The surface this binder covers on ribosomal protein L25, from the 50S subunit of Alphaproteobacteria, takes in helix, strand and loop residues. It is rich in aspartates, interspersed with basic and aromatic side chains.

Target sequence: MSEITFNANLREKAGKGAARACRREGRIPAVIYGGKKNAVNISLHPVELEKALDLRDFYKSVITISLNGKSEKVVCKDVQFDPVSDMPIHVDFMRN

Starting design, an 89-residue minibinder: SEEELKREISRALKTIRKMPKKELGSDRFEVKSDEEFVELLREFFKEMGKLKGVNREELSEKEKKEYKIYKRVKRFLRKDFNDVAKEIE

In silico complex, binder last:
């Protein structure tokens, strides 16, 4: 399995307006859920995500999310792509 | 098992066959047996894989369109049918 690390930033707001603002800033909104903890809204850097998506085993890989100086192990459950631009627009992570 | 893989292949191909054909712009995805379709996809993936890293300015409009289709099919297989992706890639 490949080692994948994303450098993430916390997003305190959720919803469609906050996600759109995140994308306008050149980031990709994502969420971390599961593990008997509250969901956490984050943003990702597009270049890092696009490189990771080139890996065949991306959806089977355990991913390290670096957030606020702490690391969390997750698995990617879904990536939503814009049907016109083909760019990723949202990512779902589940705690591993 | 080999039988589980065959069933996964059949299910994956059923979904791929439903993708809008007018967006494909190619006869290479005409309806065929599962075995023929897998081989066609292997050839398609091999051909499109050679375009990775090529400047978009050097690609024809047909190649750009086919590469987008390739990326969509690849993503679908890797997410929902990873064992099938291994057979095609």
């Amino acid at each position: 399995m490949s080692e994948i690390t994303f450098n993430a930033n916390l997003r305190e707001k959720a919803g469609k307006g906050a996600a759109r603002a995140c994308r306008r800033e050149g980031r990709i909104p994502a969420v971390i859920y599961g593990g008997k903890k509250n969901a956490v809204n984050i943003s990702l850097h597009p270049v890092e995500l696009e490189k990771a998506l080139d890996l065949r085993d991306f959806y089977k890989s355990v991913i390290t999310i670096s957030l606020n100086g702490k690391s969390e192990k997750v698995v990617c459950k879904d990536v939503q792509f814009d049907p016109v631009s083909d760019m990723p627009i949202h990512v779902d992570f589940m705690r591993n | 098992s080999e039988e589980e893989l065959k069933r996964e292949i059949s299910r994956a191909l059923k979904t791929i066959r439903k993708m809008p054909k007018k967006e494909l712009g190619s006869d290479r995805f005409e309806v065929k047996s599962d075995e023929e379709f897998v081989e066609l996809l292997r050839e398609f993936f091999k051909e499109m894989g050679k375009l990775k890293g090529v400047n978009r300015e050097e690609l024809s409009e047909k190649e750009k369109k086919e590469y987008k289709i390739y990326k969509r099919v690849k993503r679908f297989l890797r997410k929902d049918f990873n064992d099938v992706a291994k057979e095609i890639e």

At the outset, the binder's third helix presents lysines and arginines to target residues including Asp78, Phe81 and Asp86. Its fourth helix and tail lie against the region around target Arg56 and Lys60. All structures and binding effects here come from computation, not measurement. Each variant is compared with the working design, meaning the best one so far.

## Variant 1: R75Y

Q: Would R75Y disrupt binding to the target?

A: Yes, binding is predicted to weaken. In helix 3, binder Arg75 rests against target Phe81 and forms a salt bridge with Asp86. Tyrosine cannot supply that positive charge, which may explain the loss, although the variant has no reliable bound model. Arg75 stays.

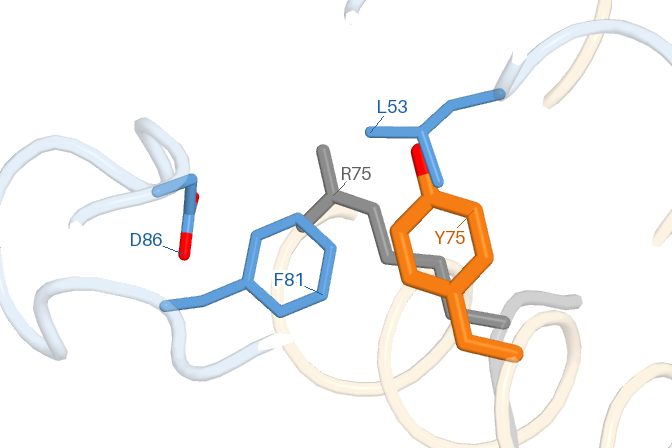
R75Y, with the old side chain in gray, the new one in orange, and target Leu53, Phe81 and Asp86 in blue. In every panel, a dashed line is a polar contact in that particular model; only those that persist from model to model count as bonds in the text.

## Variant 2: N82Y

Q: How does N82Y rate as a modification?

A: Beneficial, by the prediction. In helix 4, binder Asn82 hydrogen-bonds to the backbone of target Arg56 and touches Lys60. Tyrosine gives up that bond but lies across Arg56, Asp57 and Lys60, while binder Glu89 gains a salt bridge with Arg56. The broader contact and new charge pair plausibly outweigh the lost bond. N82Y enters the working design.

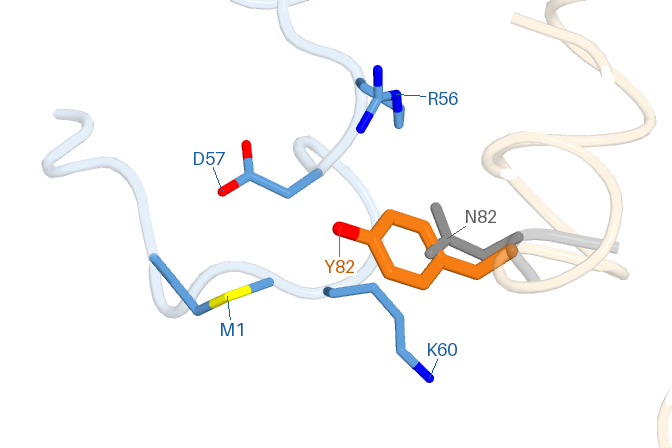
N82Y beside target Arg56, Asp57 and Lys60.

## Variant 3: Y82D

Q: Would swapping the working design for the Y82D variant improve our hit?

A: No, a large setback is predicted. Binder Asp82 makes a salt bridge and a backbone hydrogen bond with target Arg56 and still touches Lys60, but loses tyrosine's contact with Asp57. Charge pairing apparently cannot replace the ring's coverage, so Tyr82 is kept.

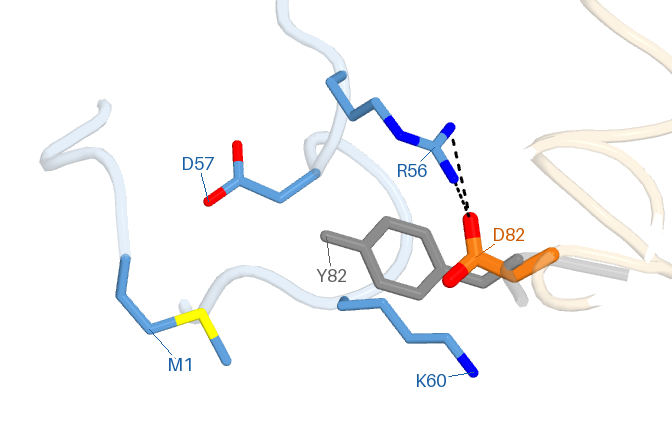
Y82D with target Arg56, Asp57 and Lys60.

## Variant 4: K52H+K68F

Q: What would you expect if K52H+K68F were applied to the binder?

A: Expect much weaker binding. Binder Lys52, in a loop, pairs with target Asp54, and Lys68 in helix 3 hydrogen-bonds to the backbone of target Val84. The variant cannot be placed with confidence. Removing two positive charges near an acidic surface may be responsible, but the effects cannot be separated. Both lysines remain.

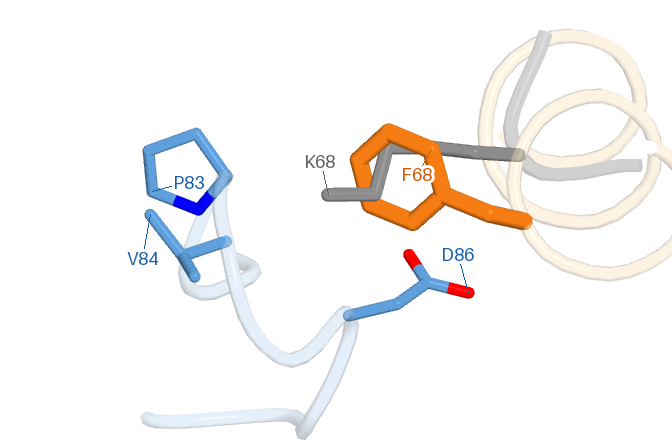
K68F near target Pro83, Val84 and Asp86.

## Variant 5: K74R+A85L

Q: Does K74R+A85L reduce the binder's affinity for the target?

A: No, predicted affinity increases. Neither original residue touches the target consistently. Now Arg74 in helix 3 forms a salt bridge with target Asp54 and hydrogen-bonds to its backbone, while Leu85 in helix 4 leans on target Arg56.

Nearby, binder Lys71 also pairs with Asp54. Binder Arg78 trades its bond to the Asp54 backbone for one to target Leu53's and gains contact with Tyr59. Both larger side chains probably offer useful reach, though neither can be credited alone. Both are carried forward.

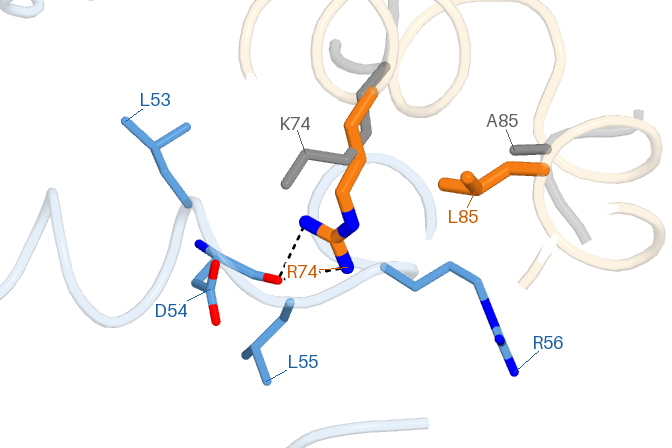
K74R+A85L alongside target Leu53, Asp54, Leu55 and Arg56.

## Variant 6: Y82K

Q: Would Y82K disrupt binding to the target?

A: Yes, modelled binding is severely disrupted. Binder Tyr82 covers target Arg56, Asp57 and Lys60, whereas lysine yields no dependable bound arrangement. Losing the ring and adding positive charge beside two basic residues could both contribute. The working design is unchanged.

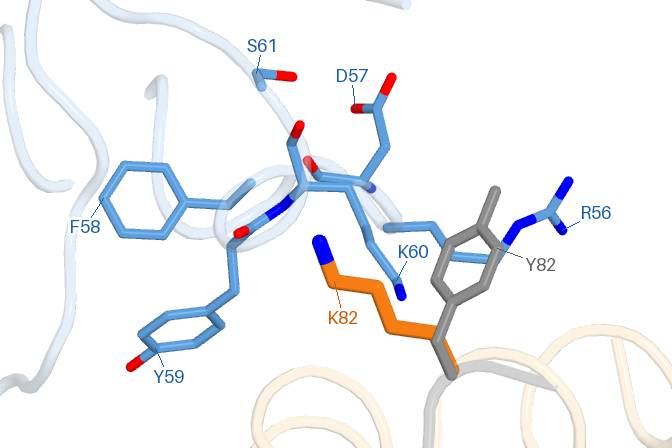
Y82K laid onto the earlier design's pose, near target Arg56, Asp57, Tyr59 and Lys60.

## Variant 7: Y82Q

Q: How would you rate Y82Q for its effect on binding?

A: Very harmful, as computed. Of the three target residues that binder Tyr82 touches, glutamine retains only Lys60. A flexible amide seems unable to cover Arg56 and Asp57 as the ring does, and the substitution is dropped.

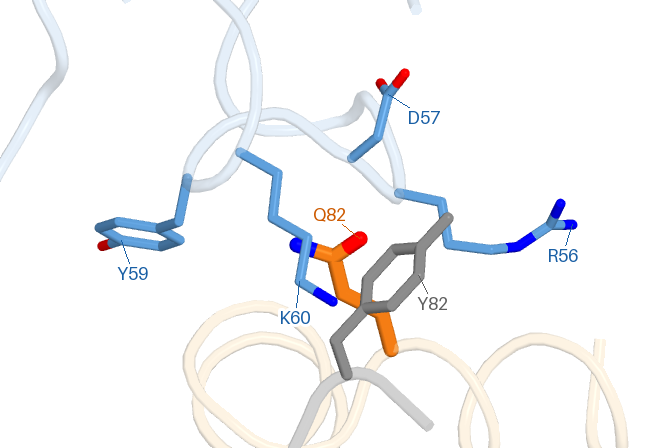
Y82Q among target Arg56, Asp57, Tyr59 and Lys60.

## Variant 8: Y82N

Q: Would the Y82N variant improve on the working design?

A: No, it is a predicted setback. The binder's original asparagine recovers its hydrogen bond to the backbone of target Arg56, and both touches and hydrogen-bonds to Lys60. It lacks the ring's packing against Arg56 and Asp57. Those bonds may explain why it costs less than glutamine, but Tyr82 stays.

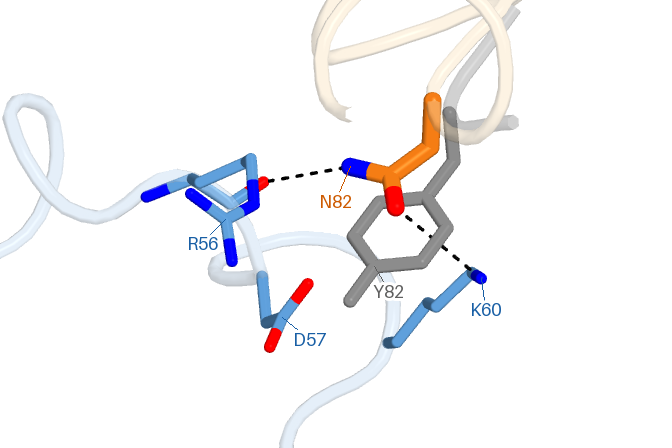
Y82N next to target Arg56, Asp57 and Lys60.

## Variant 9: K68Y+Y82F

Q: What would you expect from K68Y+Y82F against the target?

A: Expect far weaker binding. At this stage binder Lys68 only grazes target Val84 and Asp86, while Tyr82 sits on target Arg56, Asp57 and Lys60. The variant loses a charge at one site and a hydroxyl at the other, and gives no trustworthy complex to show which matters. Neither substitution is adopted.

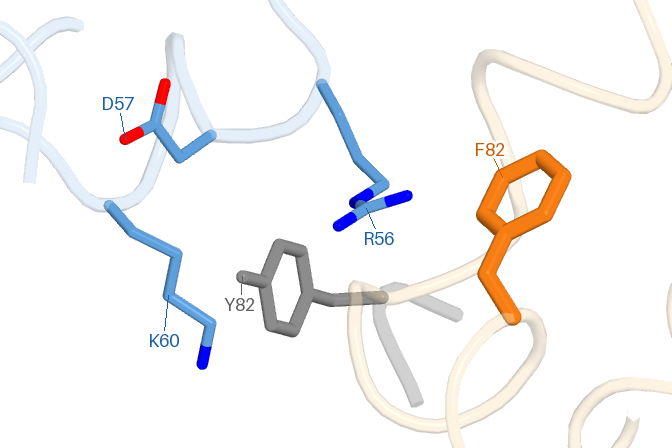
Y82F from the paired substitution, overlaid on the earlier pose with target Arg56, Asp57 and Lys60.

## Variant 10: E89K

Q: Does E89K reduce affinity for the target?

A: Yes, computed affinity falls sharply. Glu89, the binder's last residue, forms a salt bridge with target Arg56. Lysine would presumably turn that attraction into repulsion, though the variant's placement is too uncertain to show it. Glu89 is retained.

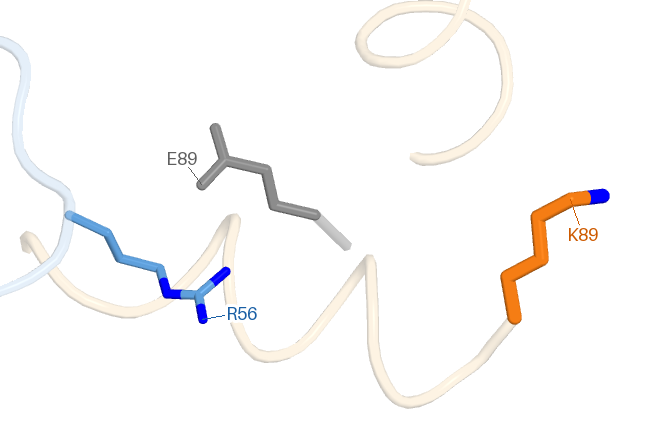
E89K superimposed on the earlier pose, beside target Arg56.

## Variant 11: K86Q

Q: Would K86Q disrupt binding?

A: Yes, predicted binding weakens. Binder Lys86 in helix 4 lies against target Arg56, which glutamine hardly reaches. Despite the like charges, lysine's longer hydrocarbon stem appears to provide useful contact. Lys86 stays.

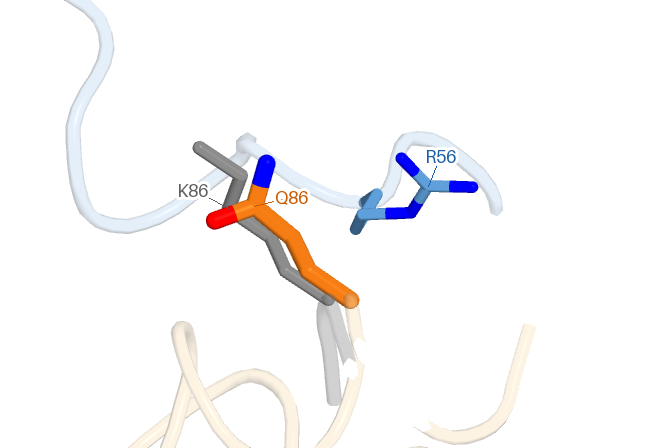
K86Q with target Arg56.

## Variant 12: K79I+E89S

Q: How does K79I+E89S rate as a modification?

A: Strongly harmful, by the prediction. Binder Lys79 in helix 3 nestles against target Tyr59 and Asp78, forming a salt bridge with the latter, and binder Glu89 pairs with target Arg56. No convincing complex emerges for the variant. Removing both charge pairs is a likely cause, with each one's share unknown. Both substitutions are discarded.

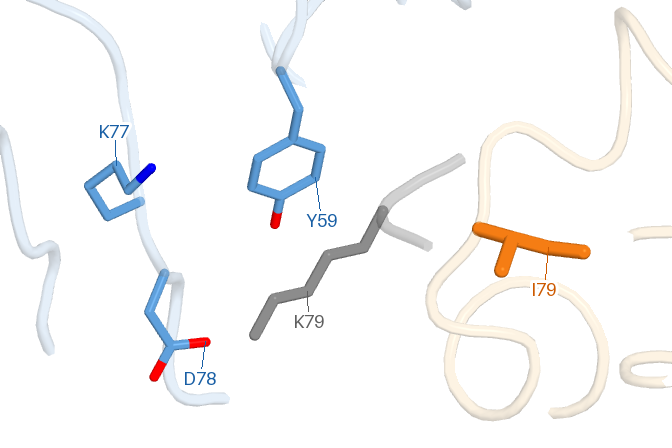
K79I laid onto the earlier pose, near target Tyr59, Lys77 and Asp78.

## Variant 13: Y82L

Q: Would switching to the Y82L variant improve our hit?

A: No, it is a major computed setback. Replacing the binder ring that spans target Arg56, Asp57 and Lys60 leaves the bound position unresolved. Hydrophobic bulk alone seems a poor match for this charged patch, so tyrosine remains.

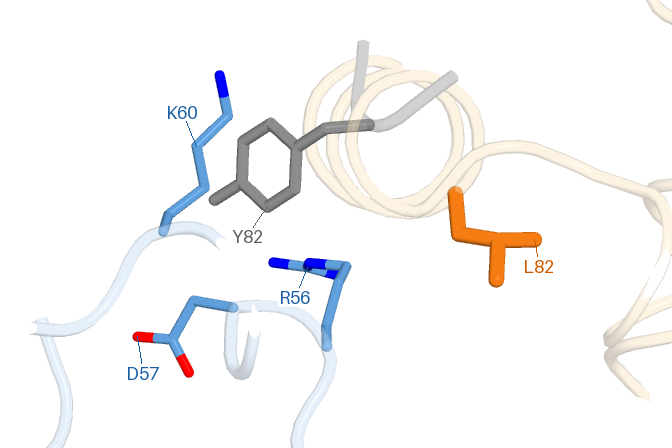
Y82L overlaid on the earlier pose with target Arg56, Asp57 and Lys60.

## Variant 14: Y82F

Q: What would you expect if Y82F were applied alone?

A: Expect much weaker binding. Phenylalanine keeps the ring that binder Tyr82 sets against target Arg56, Asp57 and Lys60, yet the variant cannot be positioned reliably. This implicates the hydroxyl, perhaps because it suits the polar surroundings, although no modelled hydrogen bond accounts for it. Tyr82 is kept.

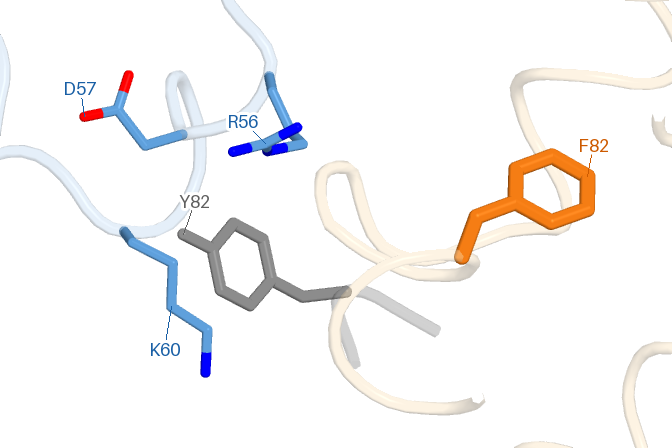
Y82F superimposed on the earlier pose, beside target Arg56, Asp57 and Lys60.

## Variant 15: R78A

Q: Does R78A reduce the binder's affinity?

A: No, predicted affinity rises. Binder Arg78 in helix 3 hydrogen-bonds to the backbone of target Leu53 and presses against Arg56 and Tyr59, while alanine merely brushes the latter two. Binder Lys68 gains contact with target Asp86, but binder Arg74 loses its salt bridge with target Asp54.

These contacts do not readily explain the gain. Relief of crowding or repulsion beside target Arg56 is one possibility. R78A joins the working design.

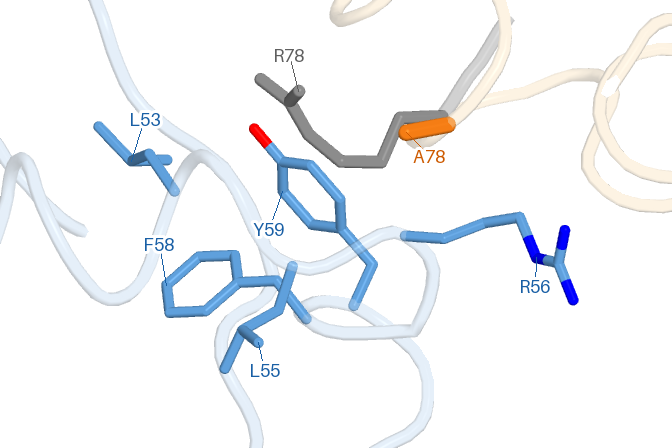
R78A among target Leu53, Leu55, Arg56, Phe58 and Tyr59.

## Variant 16: E89R

Q: Would E89R disrupt binding to the target?

A: Yes, a severe disruption is predicted. The substitution removes binder Glu89's salt bridge with target Arg56, and no well-defined complex results. As with lysine, a positive charge here probably repels its former partner. Glu89 stays.

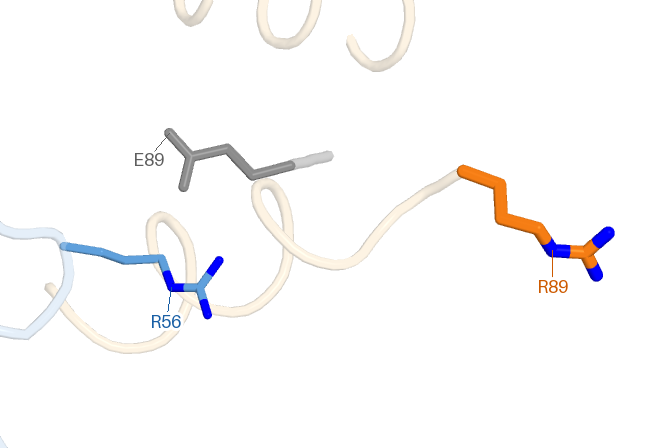
E89R laid onto the earlier pose, next to target Arg56.

## What the target wants

The best design overall is variant 15, carrying K74R+R78A+N82Y+A85L. It is predicted to bind far better than the starting design, and its interface is modelled with confidence.

Final sequence: SEEELKREISRALKTIRKMPKKELGSDRFEVKSDEEFVELLREFFKEMGKLKGVNREELSEKEKKEYKIYKRVRRFLAKDFYDVLKEIE

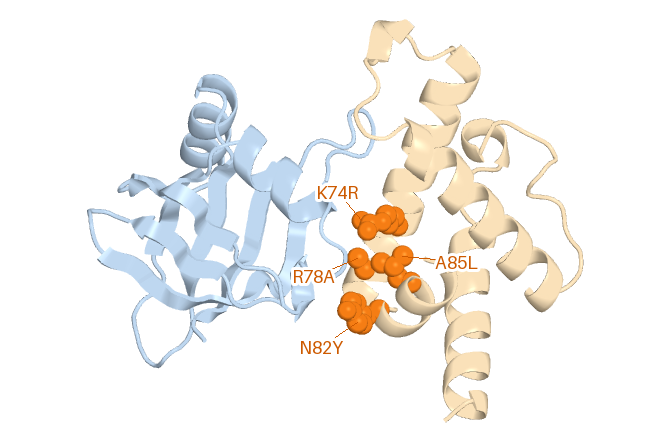
The final complex, with the target pale blue, the binder pale orange and the side chains that differ from the start as orange spheres.

Along binder helix 3, the predictions favor long, basic side chains. Lys71 pairs with target Asp54, Arg72 and Arg75 with Asp86, and Lys79 with Asp78. Binder Lys68, Arg72 and Arg74 hydrogen-bond to the target backbone at Val84, Pro83 and Asp54, respectively. Position 78 is the exception, with small alanine preferred to arginine.

Around target Arg56, they favor tyrosine at binder position 82, lysine's long stem at 86 and a negative charge at 89. Binder Leu85 adds nonpolar contact there, though it is assessed only together with Arg74. The predictions argue against stripping the charges that face the target's aspartates, putting a positive charge at 89, or exchanging Tyr82 for any of the alternatives tried, even phenylalanine.